Side-chain replacements in a minibinder against a YodL-like protein

The target is a YodL-like protein from Tissierella praeacuta.

Target sequence: MQFMKNEESLKNVRIWQLKADSDFSMRFISFDEFEKQFGQPDKNSDEVIYDGSLPTNNLDAIYEICNSNHPNSYKGHSLSMSDVVEMYDENGSEFHYVDRFGFKEIGFETQEQTQAFDMKM

Starting minibinder sequence: MKKKEKIKEIKKIKKKVVEISKDSSDEVLDAIEEFFEGVFEDVENVDDEELKIKVIDLLSGFIYVINKKVSLKLRRRILELLKELMKVIDSPQ

Predicted complex (target, then binder):
Amino acid sequence: MQFMKNEESLKNVRIWQLKADSDFSMRFISFDEFEKQFGQPDKNSDEVIYDGSLPTNNLDAIYEICNSNHPNSYKGHSLSMSDVVEMYDENGSEFHYVDRFGFKEIGFETQEQTQAFDMKM
Amino acid sequence: MKKKEKIKEIKKIKKKVVEISKDSSDEVLDAIEEFFEGVFEDVENVDDEELKIKVIDLLSGFIYVINKKVSLKLRRRILELLKELMKVIDSPQ
């Protein structure tokens, strides 16, 4: 039997990558360079290439897994600068832009329809 | 641009990448060779419609190595040359 420290629940991991037809200048750049040239990252420019469980909530470990041995349902290229890692559970999502050294937490806007609040009902 | 012309232009770009990286570790130099060998293979064997996607996949692996092993200044210079490469890859025939 293996001992594990379960001090917090594992979150689900969704990985967003720029669509194949995106301007190459958007790829492989730091968050500061992206923001200067293109503004905030926008979900409409990206697509989900992985949505599943990984055995960690640690972003550096996720980066290594997605660069050394892709999970079975992983459909994109190795995780790189300009990609976005979403960590989520029933309480919501956190979005982490893959930056030059580490990660930058971002808002990563939801579609206008989902933000327009039809929650009255 | 025809395949022969693409290969010629890509060889010029490879030469520049190798020259600016000449003092780099063997791991970096090997990664450069492996990346460009993959690019040449794809130019020869992959249809124009899918070539960009295949080369972007090769780039993600290559960029992983240079992000970890190469100074920020050299990485920026390599990335500028890779933008030139993608212009060649995207050229219609």

Every structure and outcome described here is a computed prediction, not a laboratory measurement.

The first candidate carries I53W, in helix 3 of the binder, where Ile53 only grazes the target's Ala20. In terms of predicted binding, I53W is neither a gain nor a loss relative to the starting design, which remains the baseline. The tryptophan rests against the target's Ala20 and His77, so a large ring appears to fit here, but the added contact brings no evident benefit.

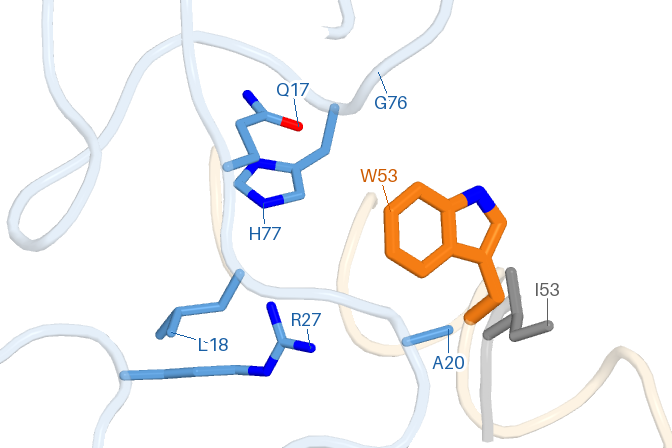
The I53W site near target Ala20, Arg27 and His77, with the old side chain in gray, the new one in orange and target residues in blue. Throughout, dashed lines are the polar contacts of just the one model drawn; a bond that most other predictions lack is treated as absent in the text.

R75K alters helix 4, where the binder's Arg75 lies against the target's Arg100 despite their like charges. Variant R75K is predicted to be affinity-lowering and is set aside. No reliable bound arrangement emerges, so its contacts cannot be read. One possibility is that lysine keeps the repulsion while giving up the flat guanidinium group, which offers more surface and more ways to form hydrogen bonds.

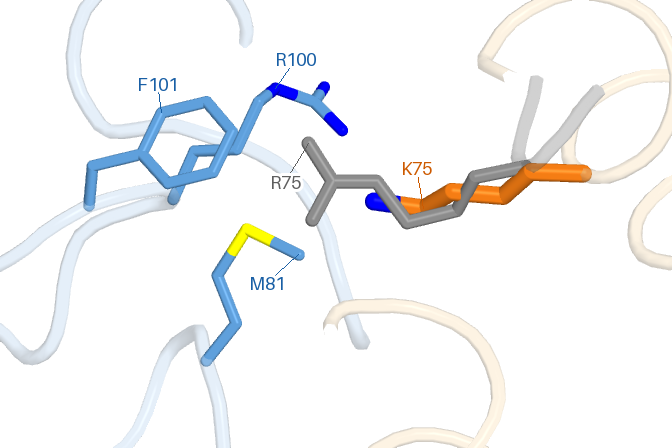
The R75K site with target Met81, Arg100 and Phe101.

In helix 3, I56K replaces an isoleucine that touches the target's His77. The I56K variant is expected to be a weaker binder than the baseline and is dropped. Its placement on the target is uncertain. Putting a charge where a branched hydrocarbon meets the target may be costly, since a partly buried lysine must shed some of its water.

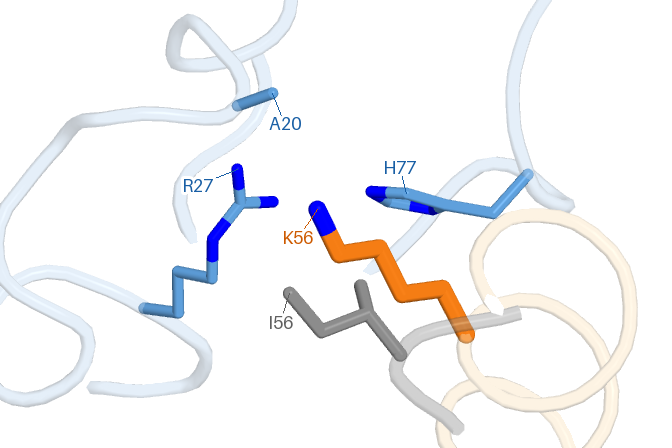
The I56K site with target Ala20, Arg27 and His77.

K83A shortens a lysine in helix 4 that leans on the target's Phe24. In terms of modelled binding, K83A is a step backward from the baseline and is not kept. The complex can no longer be modelled with confidence. Lysine has a hydrocarbon stem that can cover part of an aromatic ring, and alanine may be too small to do the same.

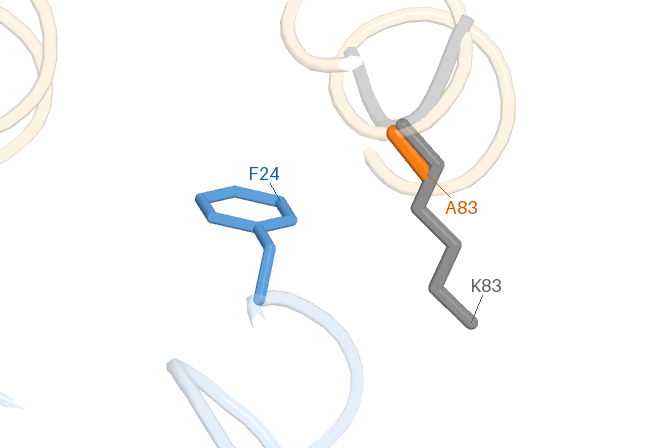
The K83A site with target Phe24, the variant laid onto the earlier design's pose.

The next replacement is Y64E, in helix 3. The binder's Tyr64 sits against the target's Tyr63 and forms a hydrogen bond with the target's Glu64. Variant Y64E is computed to be affinity-lowering, and the tyrosine stays. Again no dependable binding position is found. Glutamate removes the ring and the hydrogen-bond donor, and it would bring a negative charge toward an acidic target residue; any of these could contribute.

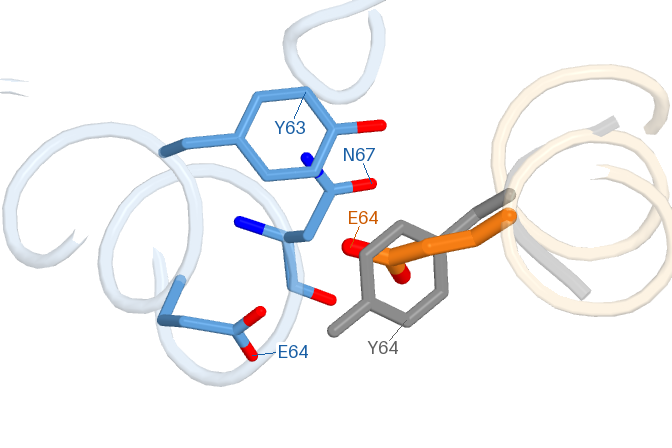
The Y64E site with target Tyr63, Glu64 and Asn67, the variant laid onto the earlier design's pose.

L59I exchanges one isomer for another in helix 3, where the binder's Leu59 contacts the target's Phe24 and Phe28. The L59I variant is predicted to be a far stronger binder than the baseline, and it becomes the new baseline. Ile59 touches the same phenylalanines, so the contacts alone do not explain the gain. Isoleucine branches closer to the backbone than leucine, and that shape may fit the rings more snugly.

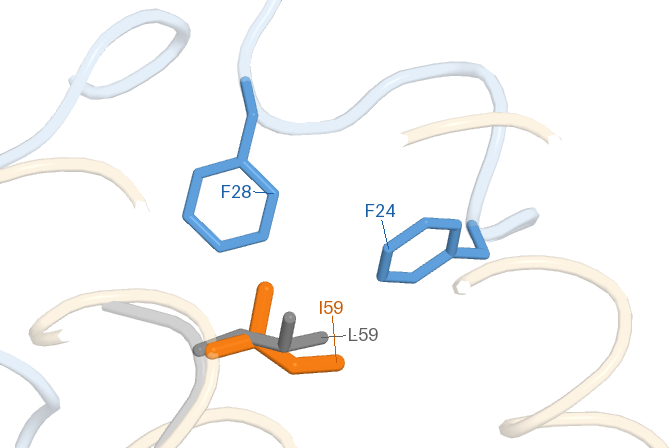
The L59I site with target Phe24 and Phe28.

S60A removes a hydroxyl from the neighboring position. In the baseline, the binder's Ser60 lies against the target's Phe28 and His77. In terms of predicted binding, S60A is an improvement, and the baseline becomes L59I+S60A. Alanine keeps the same partners. The serine has no modelled hydrogen bond to the target, so a plain methyl group probably suits this spot better, and alanine also tends to stabilize helices.

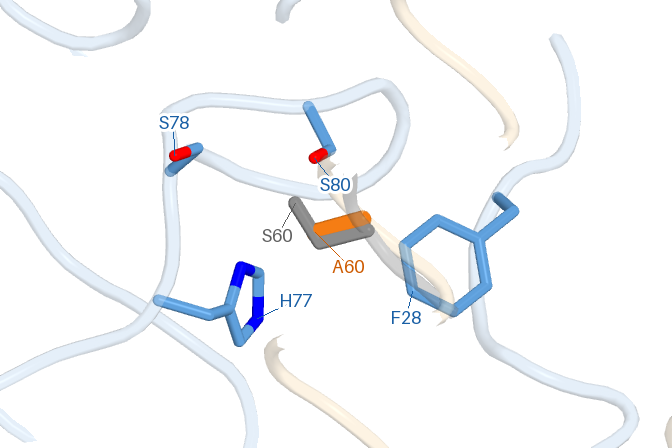
The S60A site with target Phe28, His77, Ser78 and Ser80.

L79Y introduces an aromatic ring in helix 4, where the binder's Leu79 meets the target's Phe28. Variant L79Y is expected to be affinity-lowering and is not adopted. The binder shifts on the target, and Tyr79 lies against the target's Arg100 instead. The binder's Lys52 gains contact with target Phe24, and its Ile56 with Phe24 and Phe28. Meanwhile its Ile59 leaves Phe24, and its Lys52 and Asn67 lose hydrogen bonds to target Ala20 and Arg100, respectively. Tyrosine seems too bulky for the space leucine occupies.

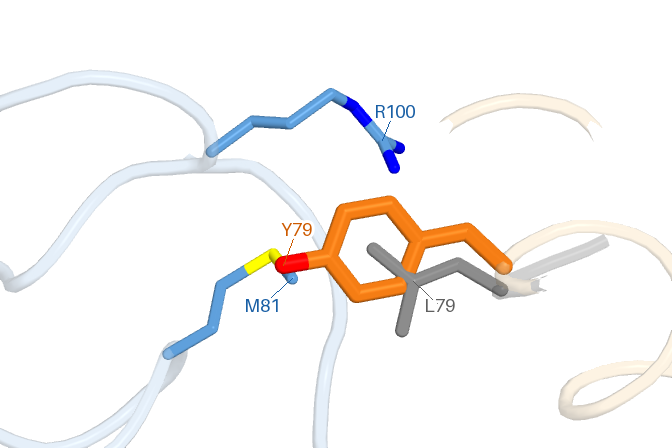
The L79Y site with target Met81 and Arg100, the old binder laid onto the new pose.

Another candidate, L79I, replaces the same leucine, beside target Phe28, with its isomer. The L79I variant is modelled as a weaker binder than the baseline, so Leu79 stays. Isoleucine hardly reaches Phe28. Taken with the tyrosine result, this suggests that the site needs leucine's particular reach and shape. The exchange that helps at binder position 59 thus hurts at position 79, although both face the same ring.

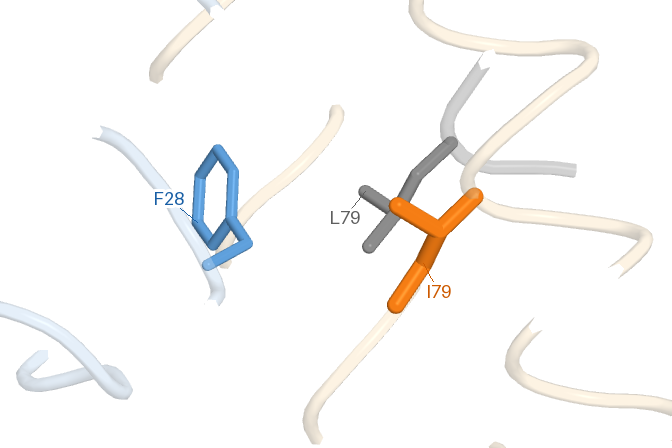
The L79I site with target Phe28.

Y64A trims the binder's Tyr64, which in the baseline rests on the target's Tyr63 and Asn67 and is hydrogen-bonded to the target's Glu64. In terms of computed binding, Y64A is a step backward and is discarded. Alanine only brushes Tyr63 and Asn67, and the bond to Glu64 disappears. Elsewhere, the binder's Asn67 gains a hydrogen bond to the backbone of target Arg100, while its Arg75 loses one to the backbone of target Phe28. Since both alanine and glutamate fare poorly, the tyrosine's ring, hydroxyl or both probably matter.

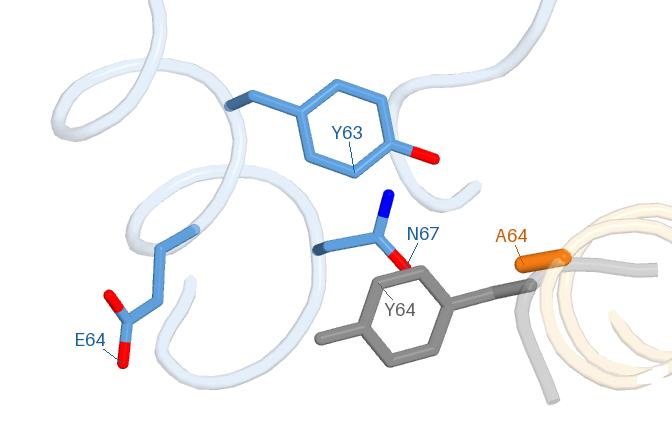
The Y64A site with target Tyr63, Glu64 and Asn67.

R75Y returns to the binder's Arg75. In the current baseline, this residue donates a hydrogen bond to the backbone of target Phe28, forms a salt bridge with Glu33, touches Met81 and sits near the like-charged Arg100. Variant R75Y is predicted to be strongly affinity-enhancing, making L59I+S60A+R75Y the baseline.

Tyr75 preserves the bond to Phe28 and the contact with Met81, while both the salt bridge and the repulsion vanish. The binder's Ile63 gains contact with target Phe28 and its Asn67 bonds to the backbone of target Arg100, though its Lys83 loses a hydrogen bond to target Ser25. A neutral, flat hydrogen-bond donor likely does arginine's useful work without crowding positive charges together. This also fits the earlier result with lysine, which keeps the charge and lacks the flat surface.

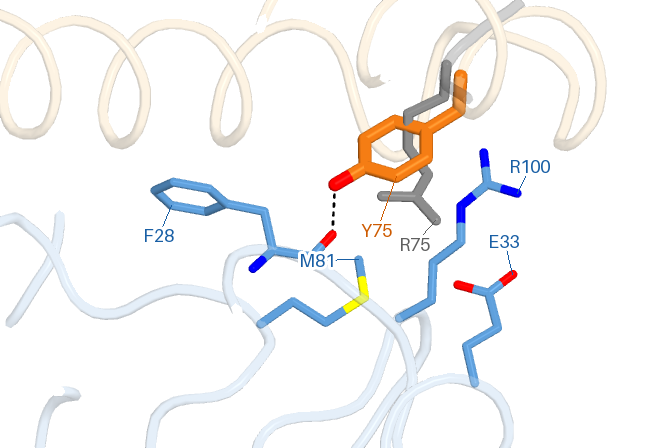
The R75Y site with target Phe28, Glu33, Met81 and Arg100.

V70I enlarges a binder residue in the loop between helices 3 and 4, whose backbone is hydrogen-bonded to the target's Arg100. The V70I variant is essentially no different from the baseline in predicted binding and is not carried forward. The bond persists, and the binder's Ile56 picks up contact with target His77. A bond made through the main chain is probably indifferent to so modest a side-chain change.

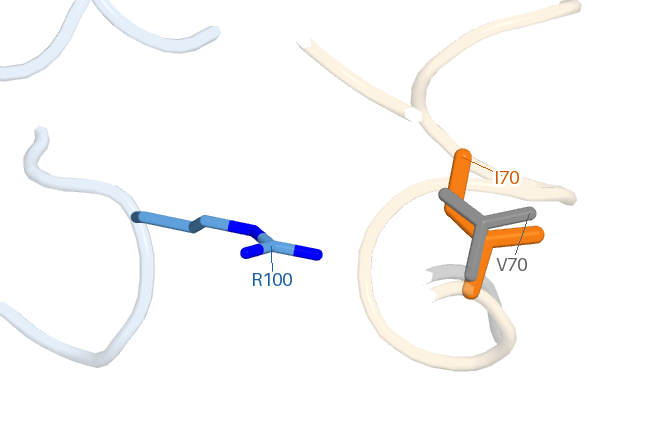
The V70I site with target Arg100.

D57E lengthens an acidic side chain in helix 3 that touches the target's His77. In terms of modelled binding, D57E is neither a gain nor a loss, and the baseline stands. Glutamate still meets His77, as does the binder's Ile56 in this variant. With the charge and the partner unchanged, the extra length appears unimportant.

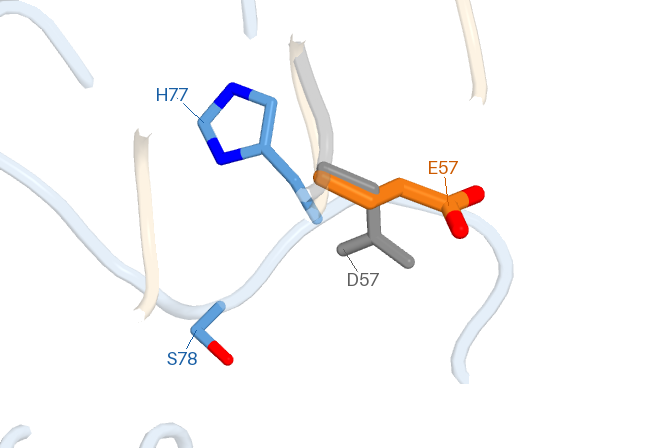
The D57E site with target His77 and Ser78.

D47P places proline in a binder loop, at an aspartate with no consistent target contact. Variant D47P is computed to be affinity-preserving and is left out. Proline makes no lasting contact either. It restricts the backbone, but this loop seems to accept that without consequence for the interface.

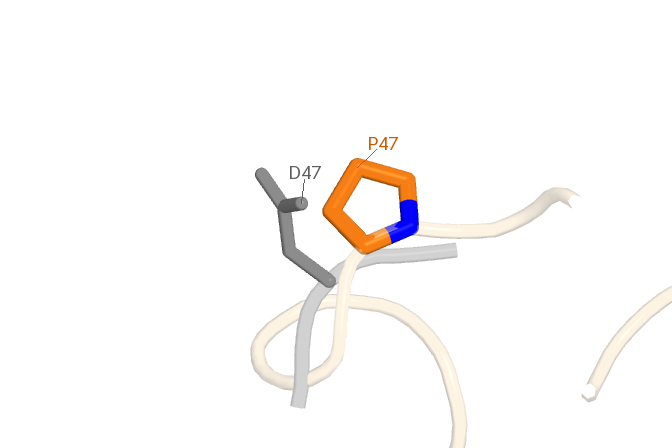
The D47P site, with no target residue close enough to be drawn.

In helix 4, L82I replaces a leucine that lies against the target's Phe24. The L82I variant is expected to bind about as well as the baseline, which is retained. Isoleucine maintains the contact, and the binder's Ile56 again touches target His77. Unlike positions 59 and 79, this site appears to accept either branching pattern equally.

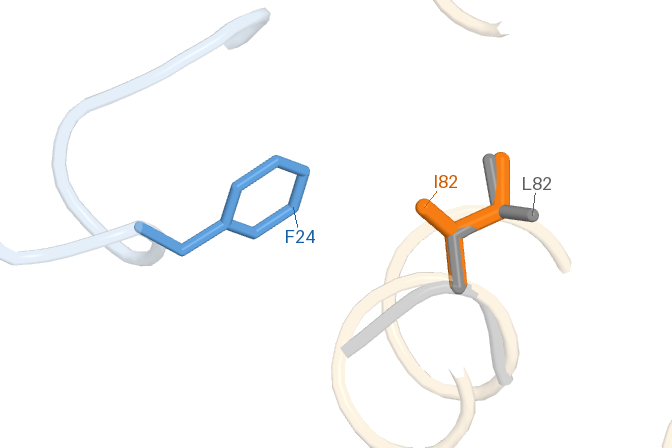
The L82I site with target Phe24.

D26E changes helix 2 of the binder, where Asp26 has no regular partner on the target. In terms of predicted binding, D26E is level with the baseline and is not adopted. Glutamate also stays clear of the target. The binder's Ile53 and Ile56 lose their respective contacts with target Ala20 and Arg27, which suggests that these particular contacts contribute little.

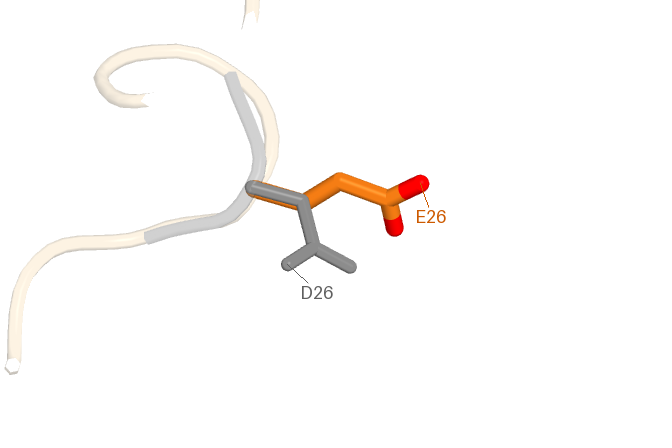
The D26E site, with no target residue close enough to be drawn.

M86Y puts a ring in helix 4, where the binder's Met86 touches the target's Phe24. Variant M86Y is modelled as affinity-preserving, leaving the baseline unchanged. Tyrosine also lies against Phe24, but the binder's Leu82 no longer does. The binder's Ile53 parts from target Ala20, and its Ile56 trades target Arg27 for His77. The larger side chain seems to redistribute contact without improving the overall fit.

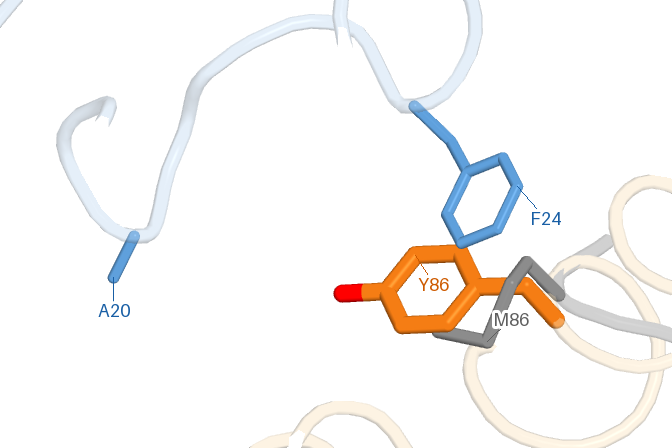
The M86Y site with target Ala20 and Phe24.

N67D introduces a charge in helix 3. The binder's Asn67 is hydrogen-bonded to the target's Arg100 through both its backbone and its side chain. The N67D variant is much the same as the baseline in computed binding and is not kept. Only the bond from the binder's backbone survives, with no salt bridge forming, and the binder's Ile56 touches target His77. The side-chain bonds may be dispensable, or a general attraction to the arginine may offset their loss.

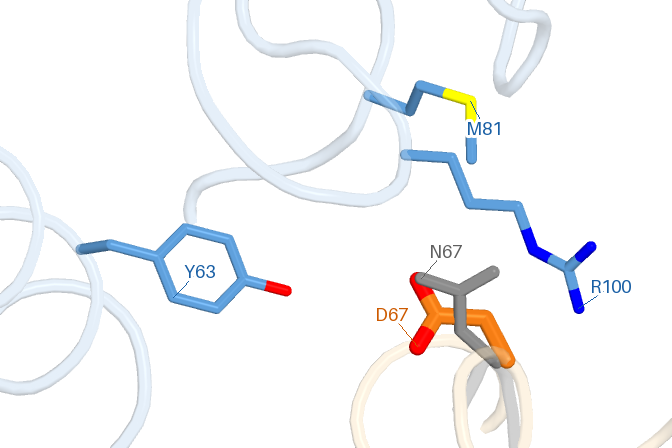
The N67D site with target Tyr63, Met81 and Arg100.

K83T revisits the binder's Lys83, which rests on the target's Phe24. In terms of expected binding, K83T is neither a gain nor a loss, so lysine remains. Threonine still reaches Phe24, and the binder's Ile56 contacts target His77. A positive charge therefore seems unnecessary here. Threonine may supply enough surface where alanine does not, although alanine was tried in the starting design, which may be less forgiving.

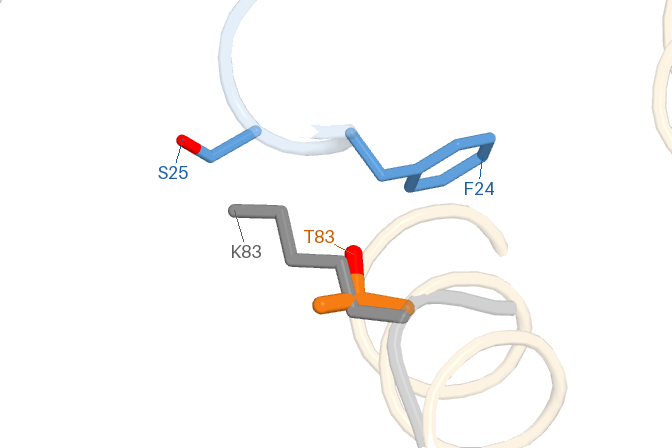
The K83T site with target Phe24 and Ser25.

The best design overall is L59I+S60A+R75Y. It is predicted to bind far better than the starting design, and its interface is modelled with confidence.

Final minibinder sequence: MKKKEKIKEIKKIKKKVVEISKDSSDEVLDAIEEFFEGVFEDVENVDDEELKIKVIDLIAGFIYVINKKVSLKLYRRILELLKELMKVIDSPQ

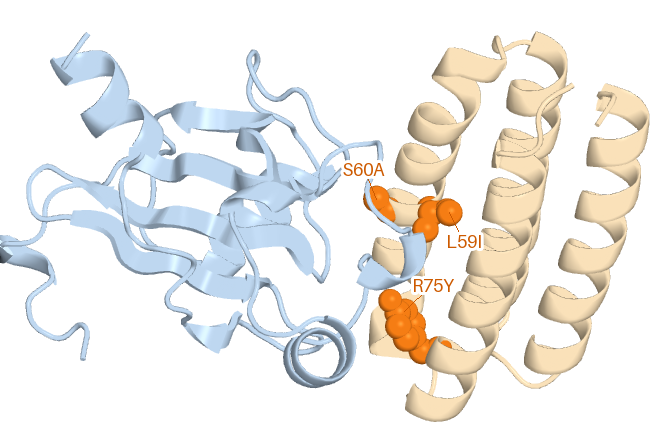
The whole final complex, with the target in pale blue, the binder in pale orange and the side chains that differ from the start as orange spheres.

The predictions favor a binder that covers the target's Phe24 and Phe28 with well-fitted, mostly nonpolar side chains from helices 3 and 4. On the binder, this means isoleucine at 59, a small alanine at 60 and leucine at 79, with Ile63 alongside. Binder positions 82, 83 and 86 also meet Phe24 and allow more latitude, each accepting an alternative that preserves the contact.

The predictions also favor tyrosine at two binder positions, where a ring is combined with a hydrogen-bond donor. Tyr64 engages the target's Tyr63, Glu64 and Asn67, while Tyr75 joins the backbone of target Phe28 and lies against Met81. The binder's backbone at 67 and 70 holds the target's Arg100, and conservative side-chain changes there make little difference. In the final model, the binder's Arg76 supplies a salt bridge to target Glu33, though its importance is untested.

The binder features that the predictions disfavor are a positive charge at 75, near target Arg100; lysine at 56; glutamate or alanine at 64; tyrosine or isoleucine at 79; and, at least in the starting design, alanine at 83. Extra bulk at 53 or 86 brings no computed gain. The predictions reward a precise fit against the target's phenylalanines, together with hydrogen bonds that avoid bringing like charges together.